Substitutions in a minibinder directed at an actinomycete ASCH domain protein

The target was an ASCH domain-containing protein from Actinomycetes. The site considered here was a surface of helices and loops that mixed hydrophobic residues with glycines and acidic side chains.

Target sequence: MRAACSHARRSYDRHMTTTPEPDLPPVEFAFPGPLRDQLVAAIASGEKTSTSSLLIQYDADDEELPVVGSRGSVIDSDGRPVLVVETTYVEVARLADVPLAHAVDEGEGFTTVAEWRAGHEGFWGSAEVLAELPDGFALDDDTEIVLERFRVVDGRA

Starting sequence of the 64-residue minibinder: MDPLEPLPGVATSLEEYLIELFRVRREGGLVDASAEEIRAAVEQDKRGLEAYAAEKRARRHGRR

Structure prediction before any mutation:
């Protein structure tokens, strides 16, 4: 029984499988484990439509910033693609200037910027994350944050 | 007895952040987990970050 509208897209995917659908770049939220599971569930439910990352980490990883319109496959903790997201907004802002709407839309349950910031400072300031960043990096009001918004792409036919 | 203690204010470390995140979601009914299960999840996430960072660094150097 294939009652759900979303499963009607399976025939469309089968059609594309004659010429394999292009692999989308992986989009990895956090790291595999319970934290990623929660973030991926929040994306799937619509609670999470924004994400934040340190600008300096793009340089450290030799990666380009996301651009509006780009798509990626969200990877679960087993390494499986489970959703497609499309970037709808990108801004570089100071940590002190992160808007409330962005903080709430991260889908983590925080309801104030202060809660969001303290949580993210705990994450980014952890020994594990700092070890991956250049020596001398320190979080402060002027730290540059990449603010990204995205939508879940449903199948089109 | 809940071994997770309320924290004053907001989280100040990875462990405190993860505990607060799972507590907030448990209180909201999104996670049905005991305090011991939350602690185990937090420990798993701490170890997972180290492994993830090592893997990400290896993949970065292979990009062309």
């Amino acid at each position: 029984m294939r009652a759900a509208c979303s499963h009607a897209r399976r025939s469309y995917d089968r059609h594309m499988t004659t010429t394999p659908e292009p692999d989308l770049p992986p989009v990895e939220f956090a790291f595999p484990g319970p934290l990623r599971d929660q973030l991926v569930a929040a994306i799937a439910s619509g609670e999470k439509t924004s994400t934040s990352s340190l600008l300096i980490q793009y340089d450290a990883d030799d990666e380009e910033l996301p651009v509006v319109g780009s798509r990626g496959s969200v990877i679960d903790s087993d390494g499986r693609p489970v959703l497609v997201v499309e970037t709808t907004y990108v801004e570089v802002a100071r940590l002190a200037d992160v808007p409330l709407a962005h903080a709430v839309d991260e889908g983590e349950g925080f309801t104030t910027v202060a809660e969001w910031r303290a949580g993210h400072e705990g994450f980014w300031g952890s020994a594990e994350v700092l070890a991956e960043l250049p020596d001398g990096f320190a979080l402060d009001d002027d730290t540059e944050i990449v603010l990204e918004r995205f939508r879940v792409v449903d199948g089109r036919a | 007895m809940d071994p997770l203690e309320p924290l004053p204010g907001v989280a100040t470390s990875l462990e405190e952040y993860l505990i607060e995140l799972f507590r907030v979601r448990r209180e909201g009914g999104l996670v049905d987990a005991s305090a011991e299960e939350i602690r185990a999840a937090v420990e798993q996430d701490k170890r997972g970050l180290e492994a993830y960072a090592a893997e990400k660094r290896a993949r970065r150097h292979g990009r062309r």

All structures and changes in binding described here were predicted, and none was measured. Each trial was compared with the parent sequence, meaning the best design up to that point. The starting design could not be placed on the target with confidence.

Trial 1 made the loop substitution L30→Y, and computed binding went down. Neither the leucine nor the larger, more polar tyrosine gave a reliable pose, so contacts could not explain the decline.

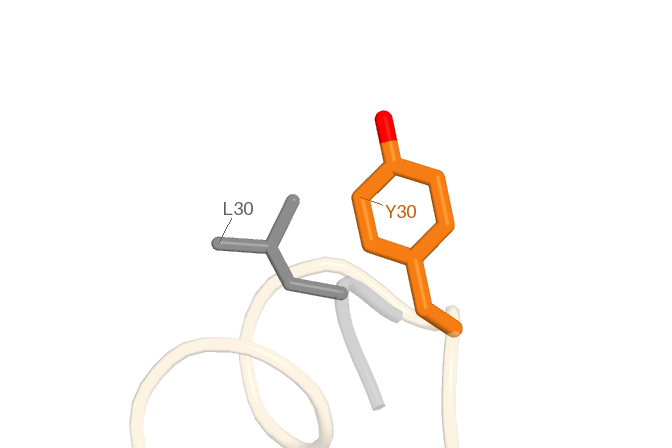
L30→Y, with the old binder laid onto the new pose, the old side chain gray and the new one orange; target residues, blue in close-ups, were too distant to be drawn here. Throughout, dashed lines are the polar contacts of just the one model drawn; some don't hold up in repeat predictions, and the text doesn't count them.

In trial 2, L49→M/R57→M was inferior by the score. Flexible methionines replaced a branched hydrophobic residue and a positively charged one in the binder's second helix. The placement stayed uncertain, and the two effects could not be separated.

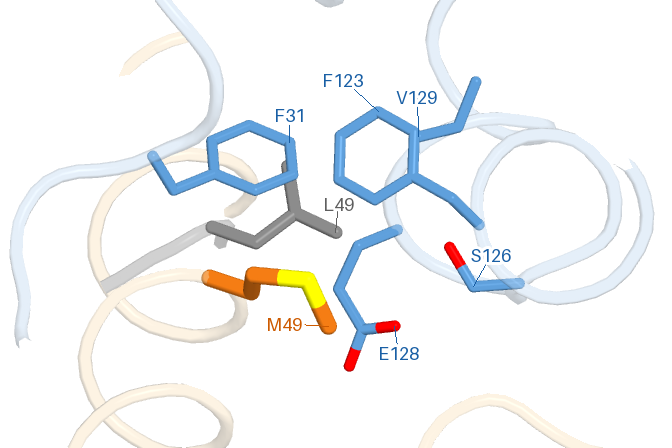
L49→M with target residues F31, F123, S126, E128 and V129.

The L18→F variant of trial 3 was expected to be a weaker binder. An aromatic ring at this position in the first helix did not settle the binder on the target, leaving no dependable contacts to interpret.

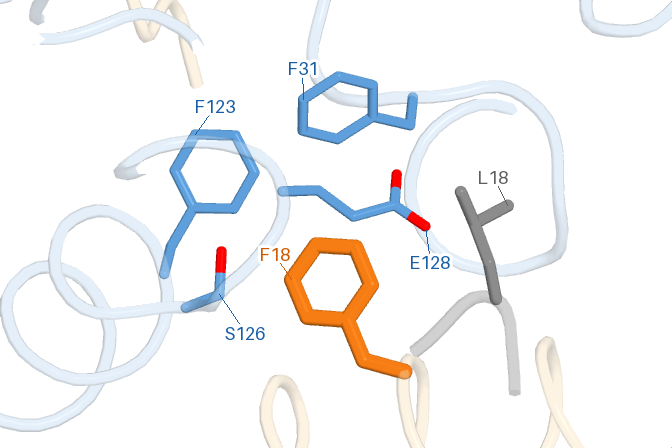
L18→F with target F31, F123, S126 and E128, the old binder laid onto the new pose.

With L14→Y in trial 4, computed binding fell. This substitution put a bulky phenol near the start of the first helix, and the binding mode remained unresolved.

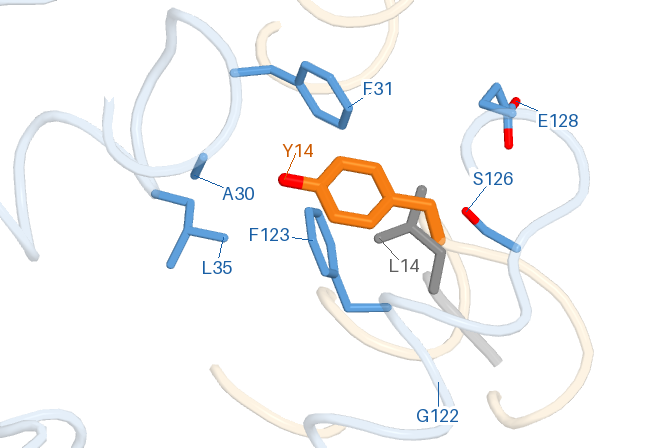
L14→Y among target residues including F31, L35, F123 and E128.

Trial 5 introduced L18→I, which was inferior by the score. Isoleucine branches next to the backbone and generally suits a helix less well than leucine. With phenylalanine also disfavored, position 18 may have preferred the shape of leucine, although no trustworthy pose supported that inference.

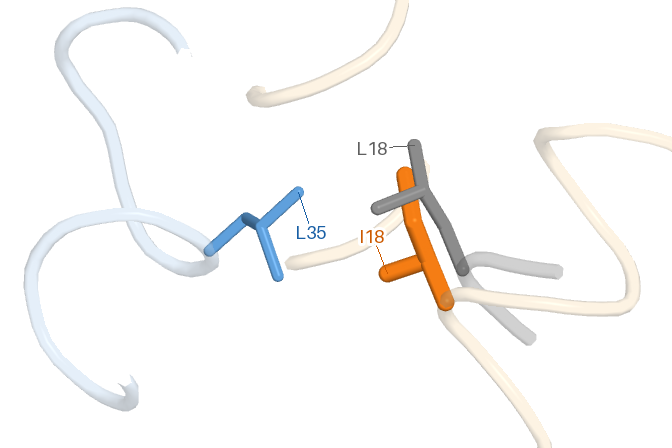
L18→I beside target L35.

In trial 6, V31→P lowered computed binding. Proline restricts the backbone and removes an amide hydrogen, which might have disturbed this binder loop, but the complex was too uncertain to tell.

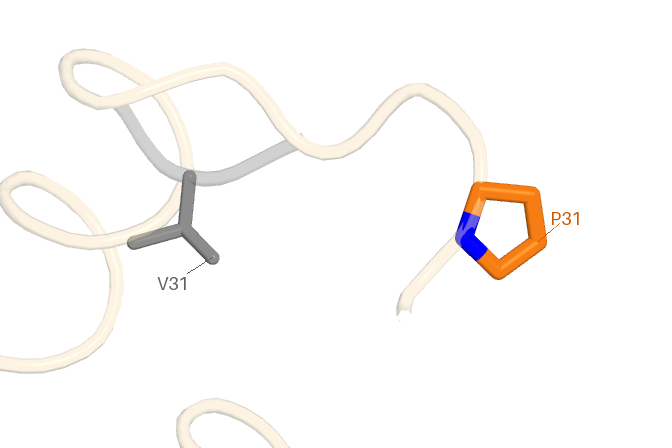
V31→P, with the old binder laid onto the new pose and no target residue near enough to draw.

V10→D, in trial 7, was expected to give a weaker binder. It exchanged a hydrophobic side chain for a negative charge in the loop before the first helix. An acid might have been unwelcome near an acidic site, but there was again no reliable placement.

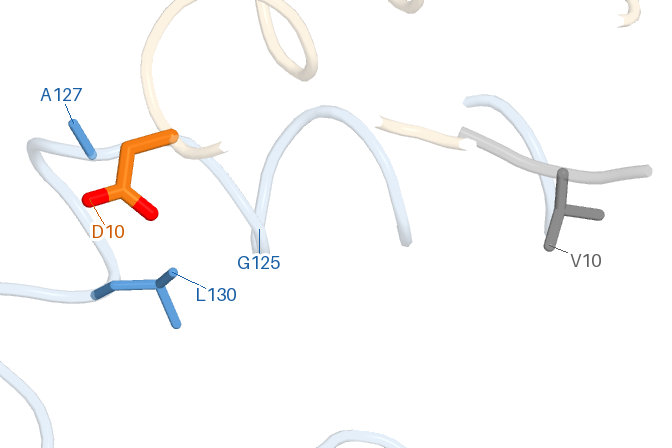
V10→D with target G125, A127 and L130, the old binder laid onto the new pose.

Trial 8 made L49→F, and computed binding went up sharply. The binder now took a defined pose, in which F49 of its second helix rested against target F31, E128 and V129. A broad, rigid ring probably bridged these two stretches of the target better than leucine, or than the methionine in the paired substitution of trial 2. This variant became the parent sequence.

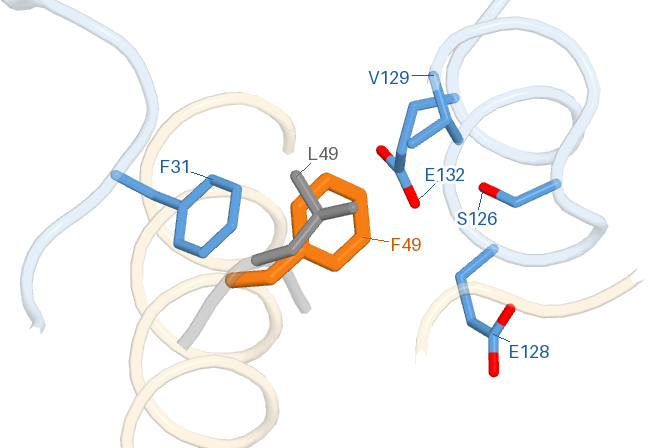
L49→F with target F31, S126, E128, V129 and E132.

In trial 9, R25→T/D45→I was far inferior by the score. In the parent sequence, R25 of the first helix hydrogen-bonded to target Q38, while D45 of the second lay against target F31, P34 and L35 and hydrogen-bonded to the L35 backbone. Threonine has little of arginine's reach, and an isoleucine side chain cannot form hydrogen bonds. The variant no longer had a dependable pose, and either substitution could have been responsible.

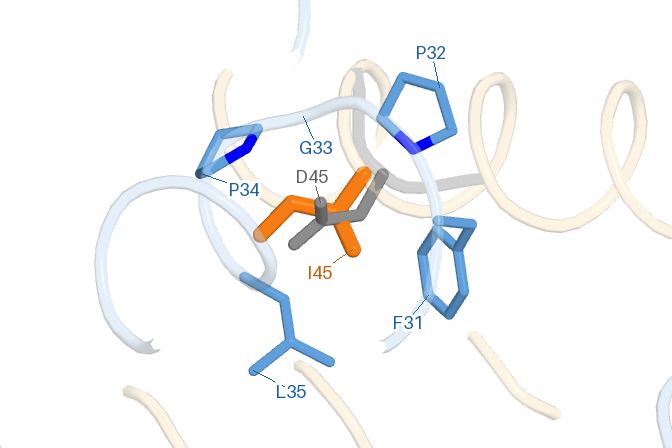
D45→I with target F31, P32, G33, P34 and L35, the variant laid onto the earlier design's pose.

The S13→T/L21→Q variant of trial 10 was expected to be a stronger binder. Binder loop residue 13 only grazed target S126, A127 and E128, before and after. In the first helix, position 21 traded a marginal contact with target L35 for light contacts with E108 and F110, and elsewhere binder A11 came to rest on target G122. A polar amide may have suited the surroundings of E108 better than leucine, but neither substitution was tested alone. Both were carried forward.

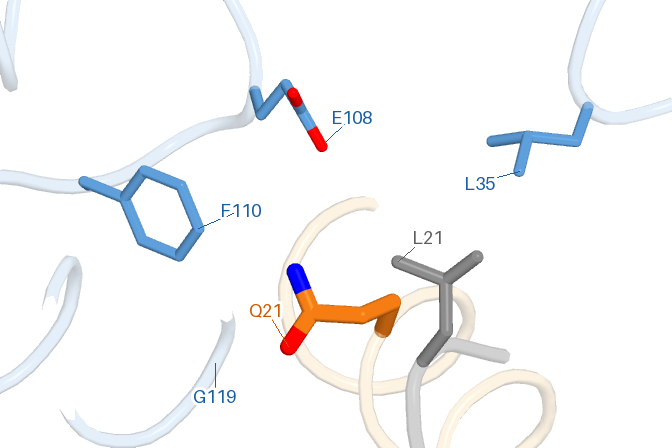
L21→Q with target L35, E108, F110 and G119.

Trial 11 combined L14→Y/A41→L, and computed binding went down. Binder Y14 kept the leucine's contacts with target F123 and E128, including a hydrogen bond from its backbone to E128, and also reached F31 and V129. Binder position 41 touched target P34 as either residue. Elsewhere, binder F22 moved from target Q38 to P34, binder D45 exchanged target F31 for G33, binder L30 left target E108, and binder R59 approached the like-charged target R10. The added bulk may have unsettled the surrounding fit, consistent with the decline for L14→Y alone in trial 4.

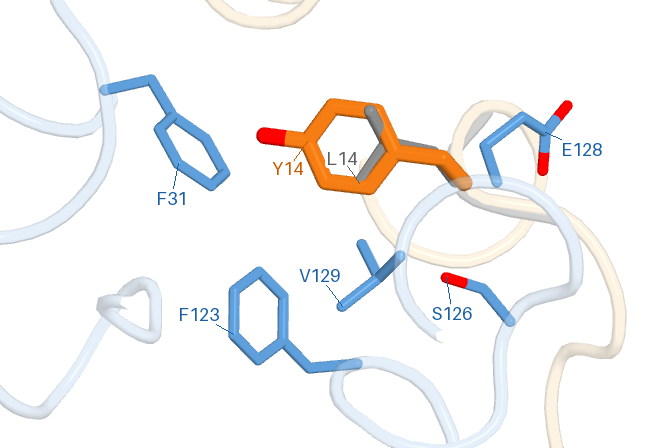
L14→Y with target F31, F123, S126, E128 and V129.

With T12→D/A53→H in trial 12, the design was expected to be a much weaker binder. Binder T12 had formed a backbone-to-backbone hydrogen bond with target A127, whereas D12 lacked that bond and brought its negative charge close to target E128. Binder H53 lay against target E132 as alanine had, while binder A11 and L30 lost touch with target G122 and E108, respectively. Repulsion at the loop was a plausible cause, although a cost from the histidine could not be excluded.

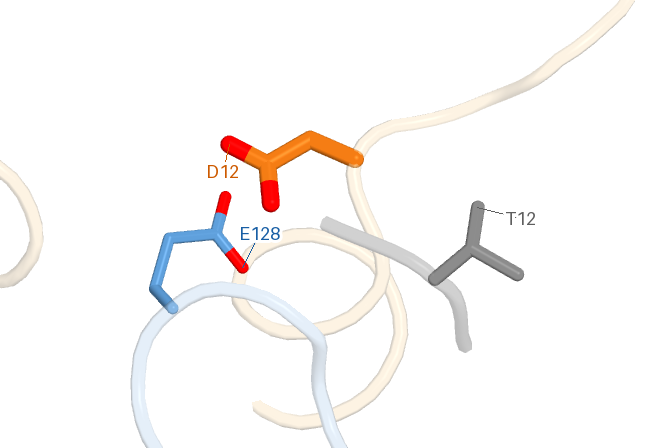
T12→D beside target E128, the old binder laid onto the new pose.

In trial 13, D45→Y sent computed binding steeply down. The tyrosine contacted target A30, F31 and L35, but lacked the aspartate's contact with P34 and its hydrogen bond to the L35 backbone. The pose shifted, bringing binder K56 against target D61 and separating binder A11, F22 and L30 from target G122, Q38 and E108, respectively. This single substitution suggested that the position needed a compact hydrogen-bond acceptor more than extra surface.

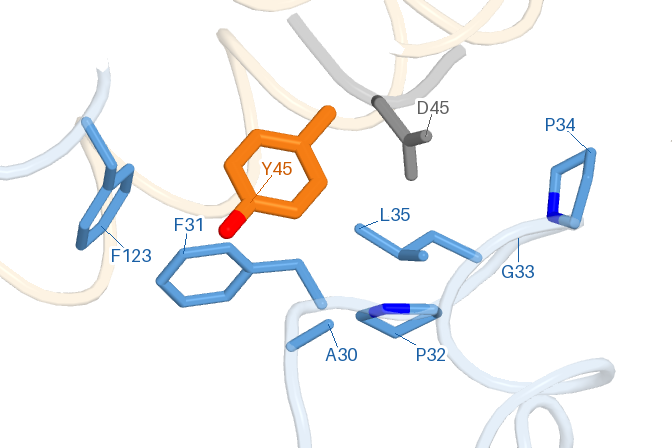
D45→Y among target residues including A30, F31, P34 and L35.

A33→M, in trial 14, was superior by the score. The alanine in this binder loop had made no consistent contact, and the methionine only brushed target Q38. However, binder F22 gained packing against target P34 and L35, and binder V31 against target Q38. The benefit may therefore have been indirect, with the longer side chain helping to seat nearby residues. The substitution was retained in the parent sequence.

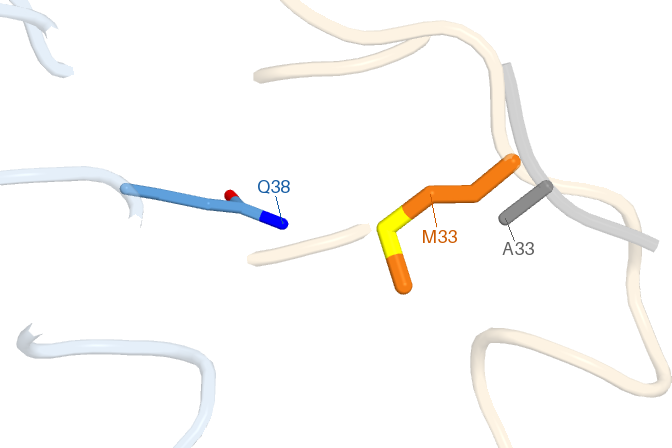
A33→M beside target Q38.

Trial 15 introduced R25→G/D45→H, and computed binding dropped by a large margin. Binder R25 had hydrogen-bonded to target Q38 and the G107 backbone and lain along E108, whereas glycine made only a glancing contact with target M1. Binder H45 touched target C5, F31 and L35 without the hydrogen bond to the L35 backbone. In the altered pose, binder V10 and A11 left target E121 and G122, and binder Q21 lost a hydrogen bond to target E108. New contacts, including a hydrogen bond from binder Y17 to the target G119 backbone, evidently did not compensate. The result agreed with trials 9 and 13, but did not isolate the role of R25.

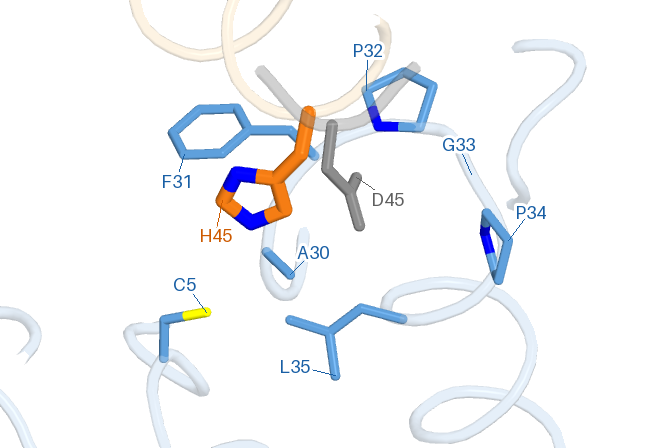
D45→H among target residues including C5, F31, P34 and L35.

In trial 16, V31→T left computed binding essentially unchanged. The valine in this binder loop had packed against target Q38, and the similarly shaped threonine hydrogen-bonded to it instead, while binder Y52 gained a contact with target M1. The two ways of meeting Q38 appeared to be of similar value, and the parent sequence was kept.

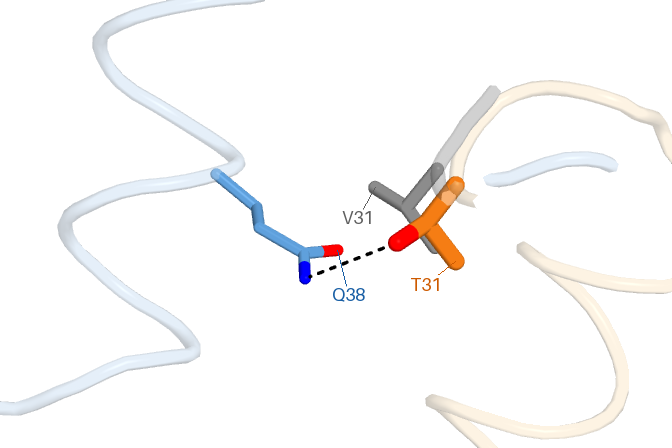
V31→T beside target Q38.

The best design overall came from trial 14 and carried S13→T/L21→Q/A33→M/L49→F. It had a confidently predicted interface and was expected to be a far stronger binder than the starting design.

Final sequence: MDPLEPLPGVATTLEEYLIEQFRVRREGGLVDMSAEEIRAAVEQDKRGFEAYAAEKRARRHGRR

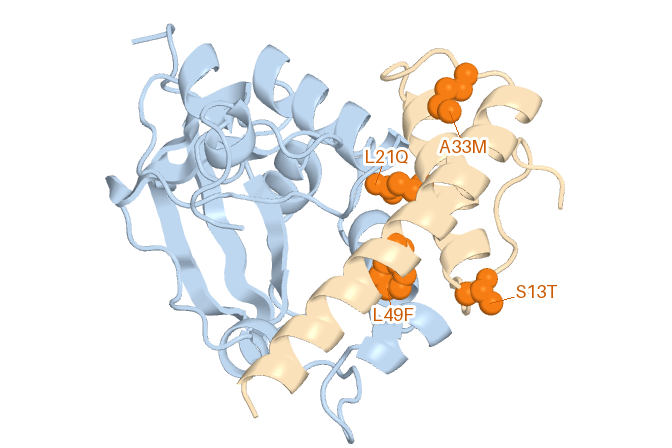
The whole final complex, with the target pale blue, the binder pale orange and the side chains that differ from the start as orange spheres.

Taken together, the predictions favored a hydrophobic center held in place by specific polar contacts. The clearest preferences were for phenylalanine at binder position 49, against target F31, E128 and V129, and for a compact aspartate at position 45, hydrogen-bonded to the target L35 backbone. Around these, binder L14 and Y17 covered target F123, binder F22 met target P34, L35 and Q38, and binder Y52 lay on target F31 and P32.

At the margins, the favored design used long polar side chains, with binder Q21 hydrogen-bonded to target E108 and binder R25 to target Q38 and the G107 backbone. Methionine was preferred to alanine at binder position 33, and position 31 accepted valine or threonine. Binder K56, R57 and R60 formed salt bridges with the target acids D61 and E132, although none was varied alone. The predictions argued against bulky replacements for binder D45, tyrosine at position 14 and, less certainly because the substitutions were paired, a shortened side chain at position 25 or an acid at position 12 beside target E128.